The target is a response regulator receiver domain-containing protein from Gillisia.

Target sequence: MAKILIIDDDSIVVFVQQRILQKCGVSYEPLAFKNAQEGIKYLRDTTIQEREYLIFLDINMPEISGWEFLEILQNLEDTEDIKVIMVTSSIDSCDKKKSIDYKNVYSFIEKPITVERCNELRTDPELAQFFQ

Starting binder sequence: SRSSSDSRFLRKIMKKMKKFYREFRRLLKRFRKSNSSGNSDLTPEQKKMIDKFVENYLEVFFDDLEKAKKERRQ

Co-folded model of the target and the binder:
Amino acid sequence: MAKILIIDDDSIVVFVQQRILQKCGVSYEPLAFKNAQEGIKYLRDTTIQEREYLIFLDINMPEISGWEFLEILQNLEDTEDIKVIMVTSSIDSCDKKKSIDYKNVYSFIEKPITVERCNELRTDPELAQFFQ
Amino acid sequence: SRSSSDSRFLRKIMKKMKKFYREFRRLLKRFRKSNSSGNSDLTPEQKKMIDKFVENYLEVFFDDLEKAKKERRQ
């Protein structure tokens, strides 16, 4: 089952993004993890056949950053069906260039997601399975 | 012949959406300030305000988008 995950230590952003996604057509409440460690544990505990995820991943988290999460993700098996949307409070051209080096990164956006951008993701054929 | 008026409508929609997003971010900033004494969790009242704002933001967006589609067809 294709699912959206949110990994962000900002509880306000998590709540806001959950609500925008739900109002844009996501029929469930996306799972949220307050740190990278919990997100990684969830991914390791899931079976390979369930690893179809769209992850909204915060860059700036304490202890393990979004970049370090991406490095760990690259070392997991069977991650071909995991797409990552990097989220940040301010878009930096250096961070955007760096994100291109990670195979799972699908897009790079400012947080919280705008309604316009959420609708663009919903109508993207590559992402349609996540907006059920 | 109608292409310049279509561009004007689209620019108007985009300006309105940017205004909604700025107001939303101001609202969230106020909630962070009132919760800054070590409690970052939203209160039930703050959650209701966010829910109402998001609903209105989406309604305005889709209503304006549908109007733009109908005007382009006719």

All structures and binding effects described here are predicted by computation; none has been measured in a laboratory.

The first design makes the replacement Phe61→Trp in the binder's second helix, and it ranks worse than the start. Phe61 rests against the target's Val115, Glu116 and Asn119. Tryptophan loses Asn119, and so does the binder's neighboring Phe62, while binder Met17 parts from target Glu116. The larger ring seems to unsettle the packing around it, and the starting sequence remains the working design.

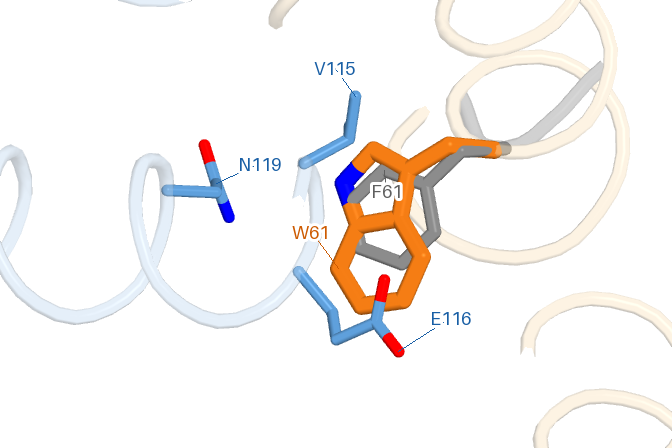
Phe61→Trp, with the old side chain in gray, the new one in orange, and target residues Val115, Glu116 and Asn119 in blue. Dashes in these pictures mark polar contacts in a single prediction; some don't hold up in repeat predictions, and the text doesn't count them.

With Tyr21→Gln/Phe24→Gln/Leu58→Ala, the binder is predicted to bind more tightly. In the first helix, Gln21 keeps the tyrosine's contact with target Thr114 but trades a hydrogen bond to the Pro112 backbone for one to Glu116. Where Phe24 leaned on target Val16, Gln24 lies against Pro112 and hydrogen-bonds to the backbone of Ile113. In the second helix, Ala58 still touches target Lys23 and Val115.

Elsewhere, binder Phe62 gains target Cys24, and binder Arg25 loses its salt bridge to target Glu110. Glutamine's amide plausibly suits the exposed backbone of this target loop, though no one replacement can take the credit. This becomes the working design.

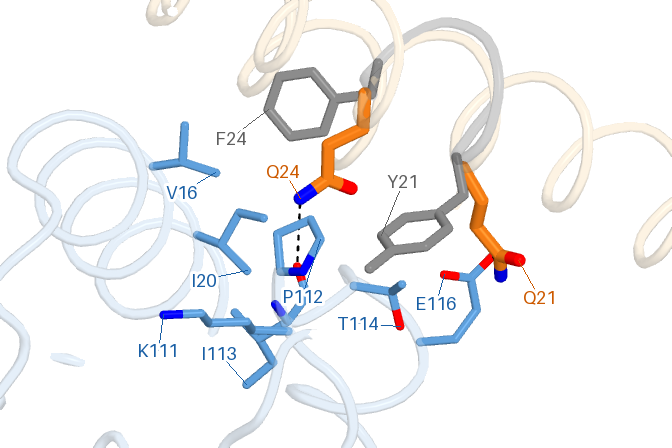
Tyr21→Gln/Phe24→Gln beside target residues Val16, Pro112, Ile113, Thr114 and Glu116.

Phe61→Tyr leaves computed binding about the same. Tyrosine covers target Val115, Glu116 and Asn119 just as phenylalanine does, and binder Glu55 picks up a salt bridge to target Lys23. The site appears to accept an added hydroxyl more readily than tryptophan's second ring. The working design keeps Phe61.

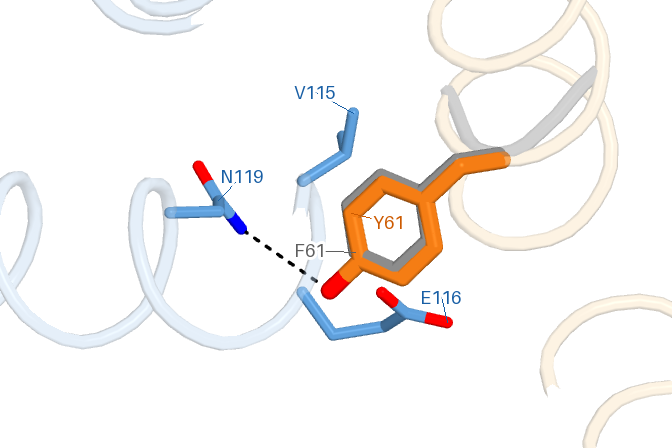
Phe61→Tyr with the target's Val115, Glu116 and Asn119.

Met17→Ser, in the first helix, is computed to be unfavorable. Serine still touches target Glu116, but binder Gln21 loses its hydrogen bond to that residue, and binder Leu28 leaves target Pro112. New contacts, including the return of the salt bridge from binder Arg25 to target Glu110, apparently do not compensate. Methionine stays.

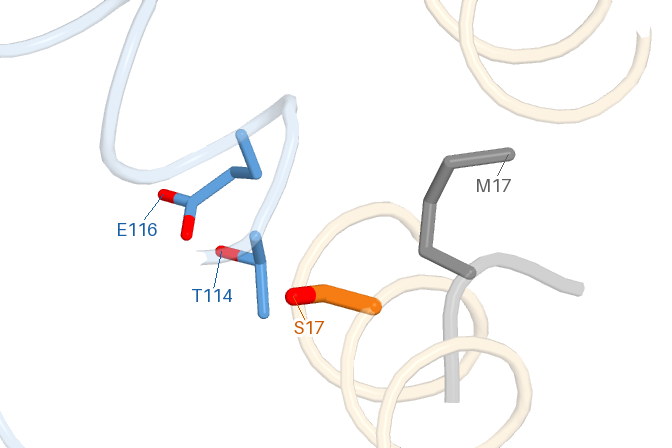
Met17→Ser next to target residues Thr114 and Glu116.

Computed binding goes down sharply with Ser1→Asn/Glu55→Asp/Tyr57→Arg. Tyr57, in the second helix, lies against target Val115 and Glu116, hydrogen-bonding to the valine's backbone and to the glutamate. Arginine only grazes Val115, and binder Gln21 also loses its bond to Glu116. Position 1 has no lasting contact either way, and Asp55 adds a salt bridge to target Lys23, so losing the tyrosine is the likeliest cause. None of the three is kept.

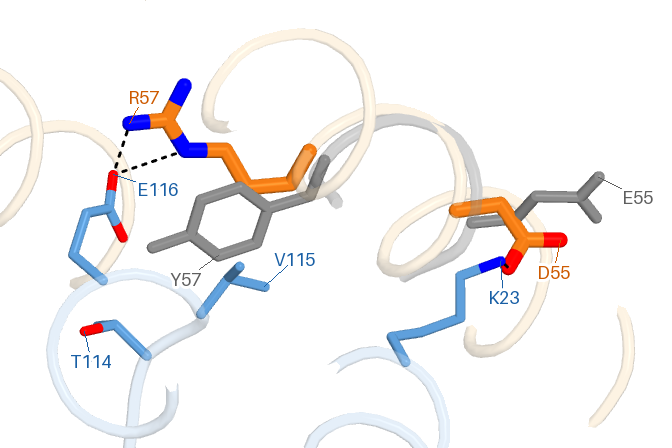
Glu55→Asp/Tyr57→Arg with target residues Lys23, Thr114, Val115 and Glu116.

The design carrying Gln24→Trp/Asn39→Lys/Val54→Tyr ranks far worse and is dropped. It cannot be placed reliably on the target, so there are no new contacts to read. In the working design, Gln24 bonds to the target's Ile113 backbone, Val54 sits against target Arg19 and Ile20, and the binder's loop residue Asn39 has no stable partner. Two bulky rings may simply overcrowd the interface.

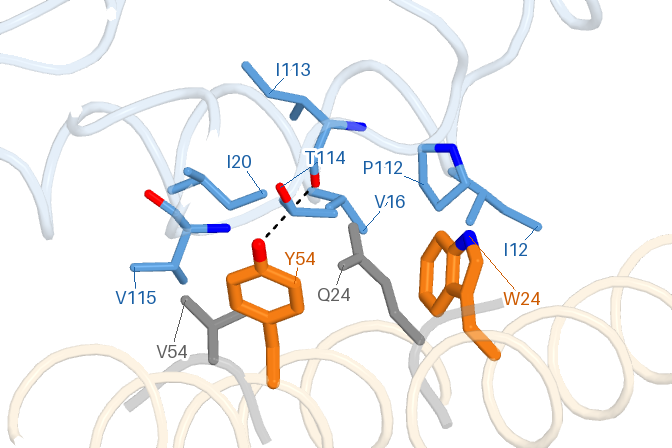
Gln24→Trp/Val54→Tyr among target residues including Val16, Ile20, Pro112 and Ile113.

Arg25→Met/Leu28→Ala/Ala58→Leu is predicted to bind much more weakly, again without a trustworthy bound structure. Arg25 has no regular contact in the working design, and Leu58 merely restores the starting residue beside target Lys23 and Val115. Suspicion therefore falls on position 28 in the first helix, where alanine is probably too short to cover target Ile12 and Pro112 as leucine does. That replacement is not tested alone, and the working design stands.

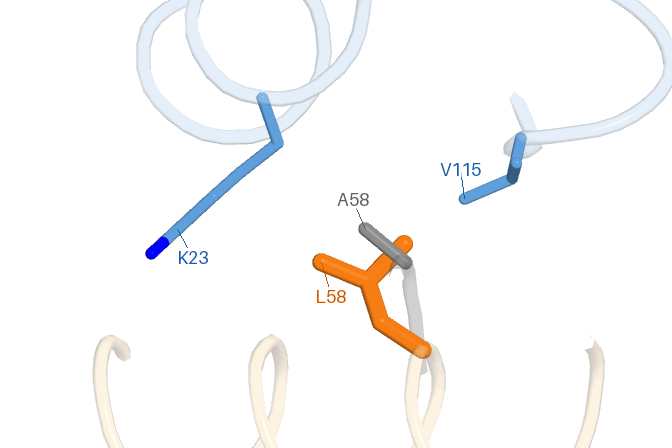
Ala58→Leu beside the target's Lys23 and Val115.

Leu42→Ile/Phe62→Thr/Leu65→Met is computed to be strongly unfavorable. In the binder's connecting loop, Ile42 keeps leucine's contacts with target Ile12 and Phe15 and adds a backbone hydrogen bond to Ser11. In the second helix, however, Thr62 gives up phenylalanine's packing against target Cys24 and Asn119, and Met65 loses a faint contact with Asn119. The missing ring is a plausible culprit, and the set is discarded.

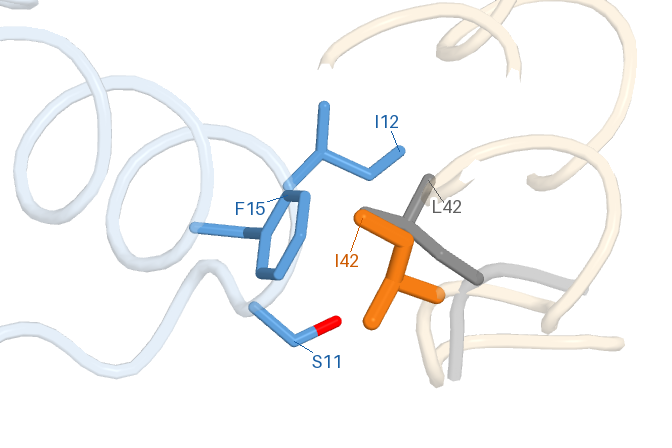
Leu42→Ile with target residues Ser11, Ile12 and Phe15.

With Arg32→Phe/Ile50→Val/Tyr57→Ser, computed binding goes down steeply, and no dependable binding arrangement emerges. Phenylalanine cannot reproduce Arg32's salt bridge from the first helix to target Asp10. In the second helix, valine offers less surface than Ile50 to target Phe15 and Val16, and serine lacks Tyr57's reach toward Val115 and Glu116. Any of these could contribute, and none is carried forward.

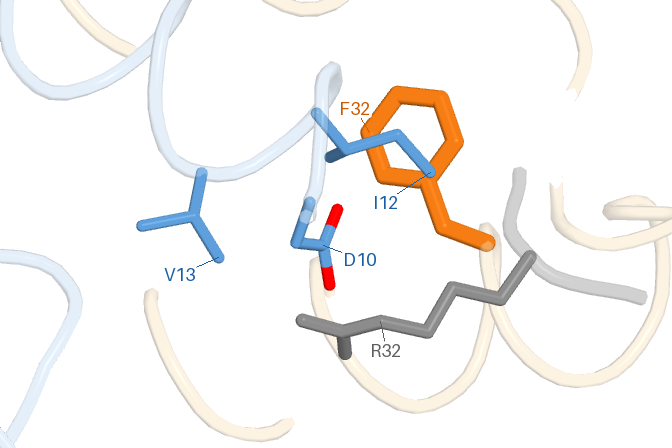
Arg32→Phe near the target's Asp10, Ile12 and Val13.

Glu55→Asp on its own ranks about level with the working design and is not adopted. Both acids touch target Lys23 from the second helix, and aspartate also forms a salt bridge with it, while binder Arg32 slips off target Ile12. The result strengthens the case that Arg57 was the problem in the earlier design containing Asp55.

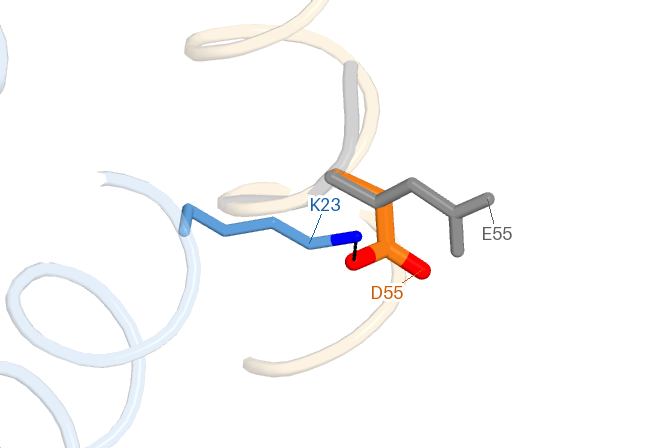
Glu55→Asp beside target Lys23.

Leu28→Ile is computed to be favorable. Isoleucine keeps leucine's contacts with target Ile12 and Pro112 and adds Val16. Nearby in the binder's first helix, Arg25 now meets Pro112 and Phe31 meets Ile12, although Ala58 in the second helix loses target Val115. Leucine and isoleucine are the same size, so the gain probably comes from shape: branching closer to the backbone seems to fit this nonpolar patch better. Ile28 joins the working design.

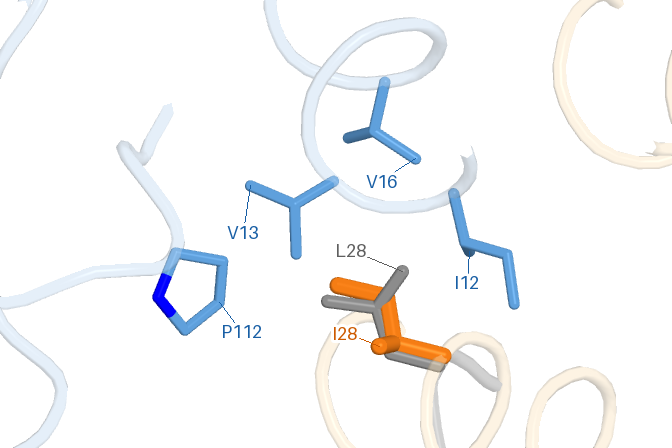
Leu28→Ile with target residues Ile12, Val13, Val16 and Pro112.

The binder with Arg25→Lys/Tyr57→Glu/Phe61→Tyr is predicted to bind more weakly. Lys25 exchanges target Pro112 for a salt bridge to Glu110, and Tyr61 adds a hydrogen bond to target Asn119. Glu57 preserves the bond to the target's Val115 backbone but loses Glu116, as does the hydrogen bond from binder Gln21. Placing a negative charge beside that target glutamate may cost more than the new polar contacts return. The working design is unchanged.

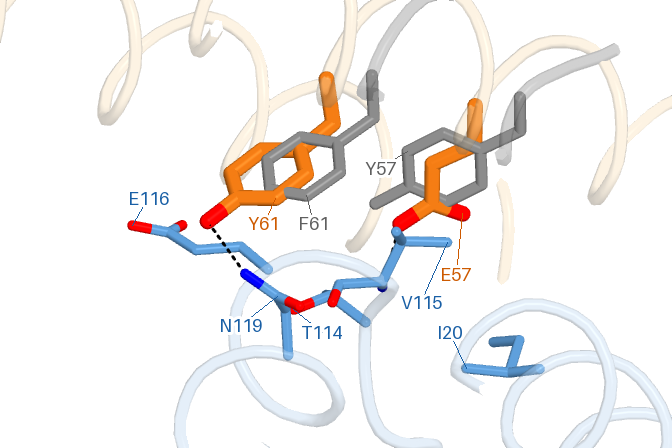
Tyr57→Glu/Phe61→Tyr with the target's Ile20, Thr114, Val115, Glu116 and Asn119.

Ser3→Ala/Met17→Ser/Arg72→Lys is computed to be roughly neutral and is not kept. Positions 3 and 72, near the binder's ends, do not engage the target. Ser17 retains methionine's contact with target Glu116 and adds a hydrogen bond, and this time binder Gln21 holds on to its own. That may be why serine is tolerated here, though both the accompanying replacements and the working design differ from before.

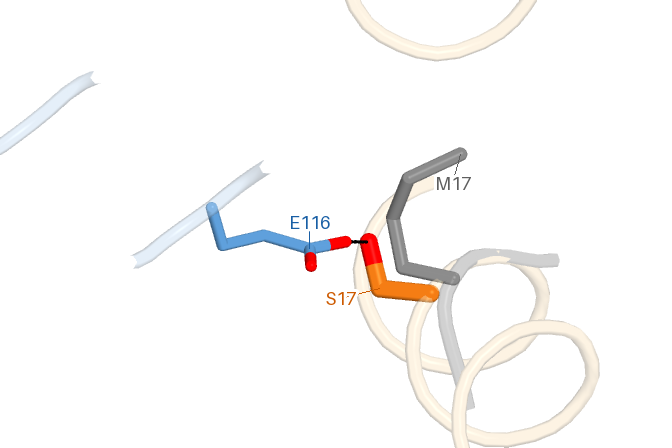
Met17→Ser next to target Glu116.

Glu55→Asp, now in the presence of Ile28, again leaves computed binding essentially unchanged. The salt bridge to target Lys23 appears once more, while binder Asp51 loses touch with target Phe15. Charged groups give up favorable contact with water when they pair, which could explain why this bridge adds so little. Glu55 remains.

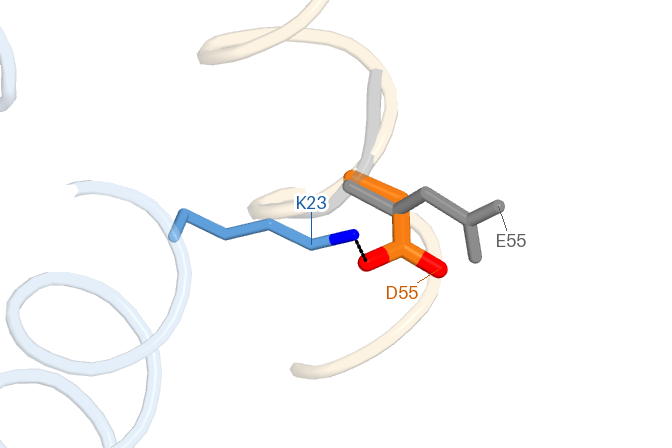
Glu55→Asp and the target's Lys23.

Ser40→Asp, in the binder's connecting loop, ranks about the same. Either residue hydrogen-bonds to target Ser11 through its own backbone, so the interaction presumably depends little on which of the two side chains is present. The working design retains serine.

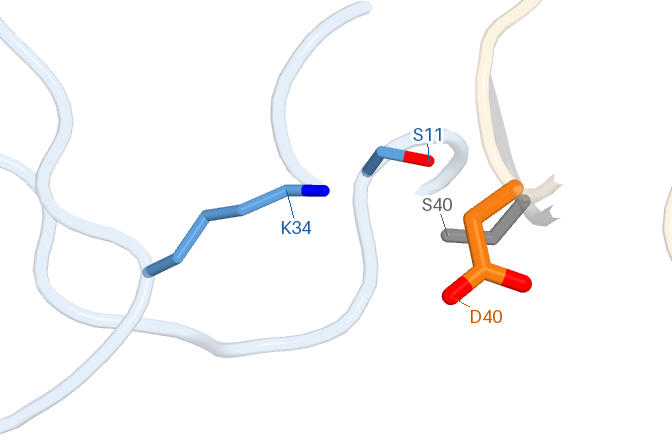
Ser40→Asp with target residues Ser11 and Lys34.

Phe62→Ser is predicted to bind far more weakly and is rejected. Serine holds neither target Cys24 nor Asn119, and the effects spread: binder Gln21 loses its bond to target Glu116, binder Val54 leaves target Ile20, and binder Glu55 leaves target Lys23. The binder's Met17 and Phe20 pick up target Val115, which suggests a shift in how the helices sit. As with threonine earlier, a small polar residue seems unable to stand in for the ring, and here position 62 alone is responsible.

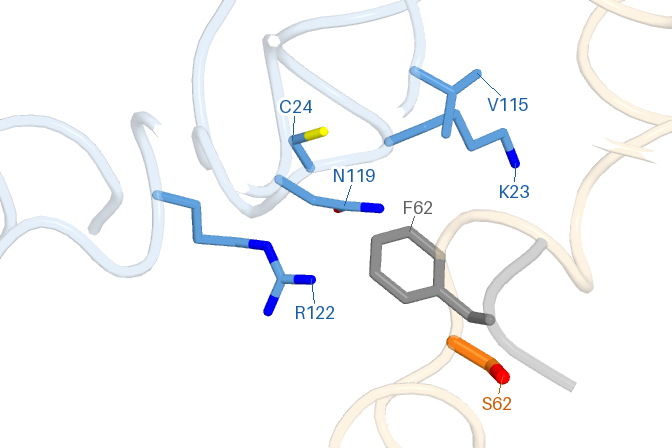
Phe62→Ser among the target's Lys23, Cys24, Val115, Asn119 and Arg122.

Computed binding holds steady with Asp51→Ile in the second helix. Aspartate touches target Phe15 and forms a salt bridge with Arg19, whereas isoleucine simply lies against both. Nonpolar contact, perhaps helped by binder Ala58 regaining target Val115, appears to offset the lost charge pair. Asp51 stays.

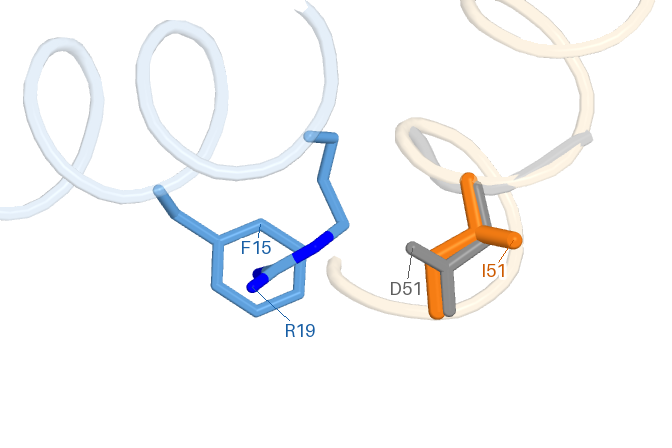
Asp51→Ile beside target residues Phe15 and Arg19.

Arg25→Lys makes no appreciable difference to the ranking. Lysine drops arginine's contact with target Pro112 and finds no lasting substitute, suggesting that this first-helix contact contributes little. The replacement is not carried forward.

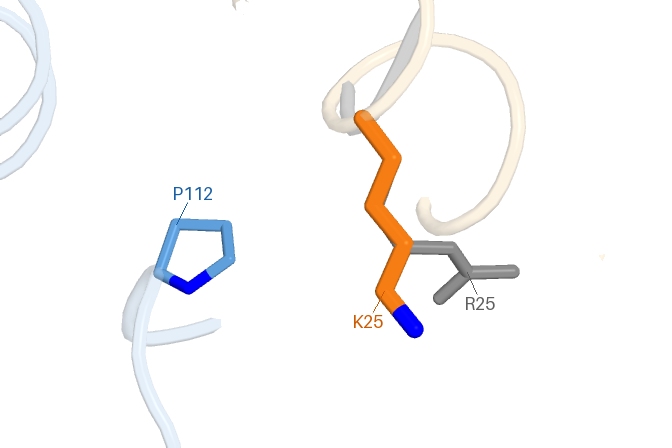
Arg25→Lys near target Pro112.

The best design overall carries Tyr21→Gln/Phe24→Gln/Leu28→Ile/Leu58→Ala. It ranks far better than the start, and its interface is predicted with confidence.

Final binder sequence: SRSSSDSRFLRKIMKKMKKFQREQRRLIKRFRKSNSSGNSDLTPEQKKMIDKFVENYAEVFFDDLEKAKKERRQ

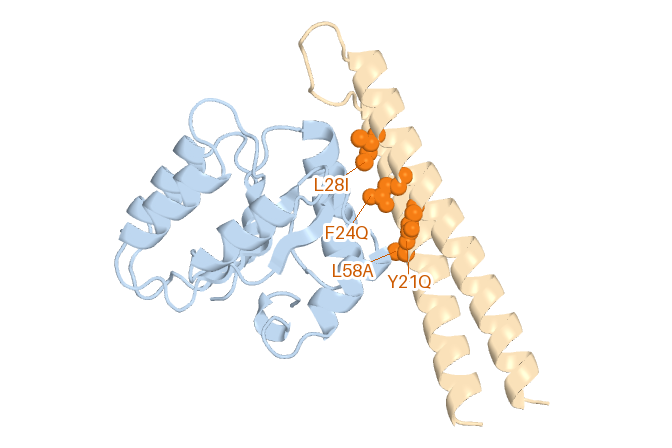
The whole final complex, with the target in pale blue, the binder in pale orange, and the side chains that differ from the start as orange spheres.

For this target, the predictions favor a binder whose second helix presents aromatic side chains at positions 57, 61 and 62. Phe62, against target Cys24 and Asn119, has the clearest support. Tyr57 combines packing and hydrogen bonding at target Val115 and Glu116, and every design without it ranks worse, although each also carries other replacements. Position 61 accepts phenylalanine or tyrosine.

On the first helix, the predictions favor isoleucine over leucine at position 28, facing target Ile12, Val16 and Pro112. They also favor Gln21 and Gln24, which hydrogen-bond to target Glu116 and the Ile113 backbone, as a set with the small Ala58 on the second helix. The binder's nonpolar Leu42, Ile50 and Val54 cover the target helix from Ile12 to Ile20, and its Arg32 pairs with target Asp10, but none of these is tested alone. Binder positions 25, 40, 51 and 55 each tolerate the single replacement tried.

The predictions argue against a small polar residue at 62 and tryptophan at 61. With less certainty, they also disfavor charged or small residues at 57, alanine at 28, and large rings at 24 and 54 together. Extra salt bridges to target Lys23 or Glu110 bring no evident computed gain, so the better prospects appear to lie in closely fitted nonpolar packing and in hydrogen bonds to the target's stretch from Ile113 to Glu116.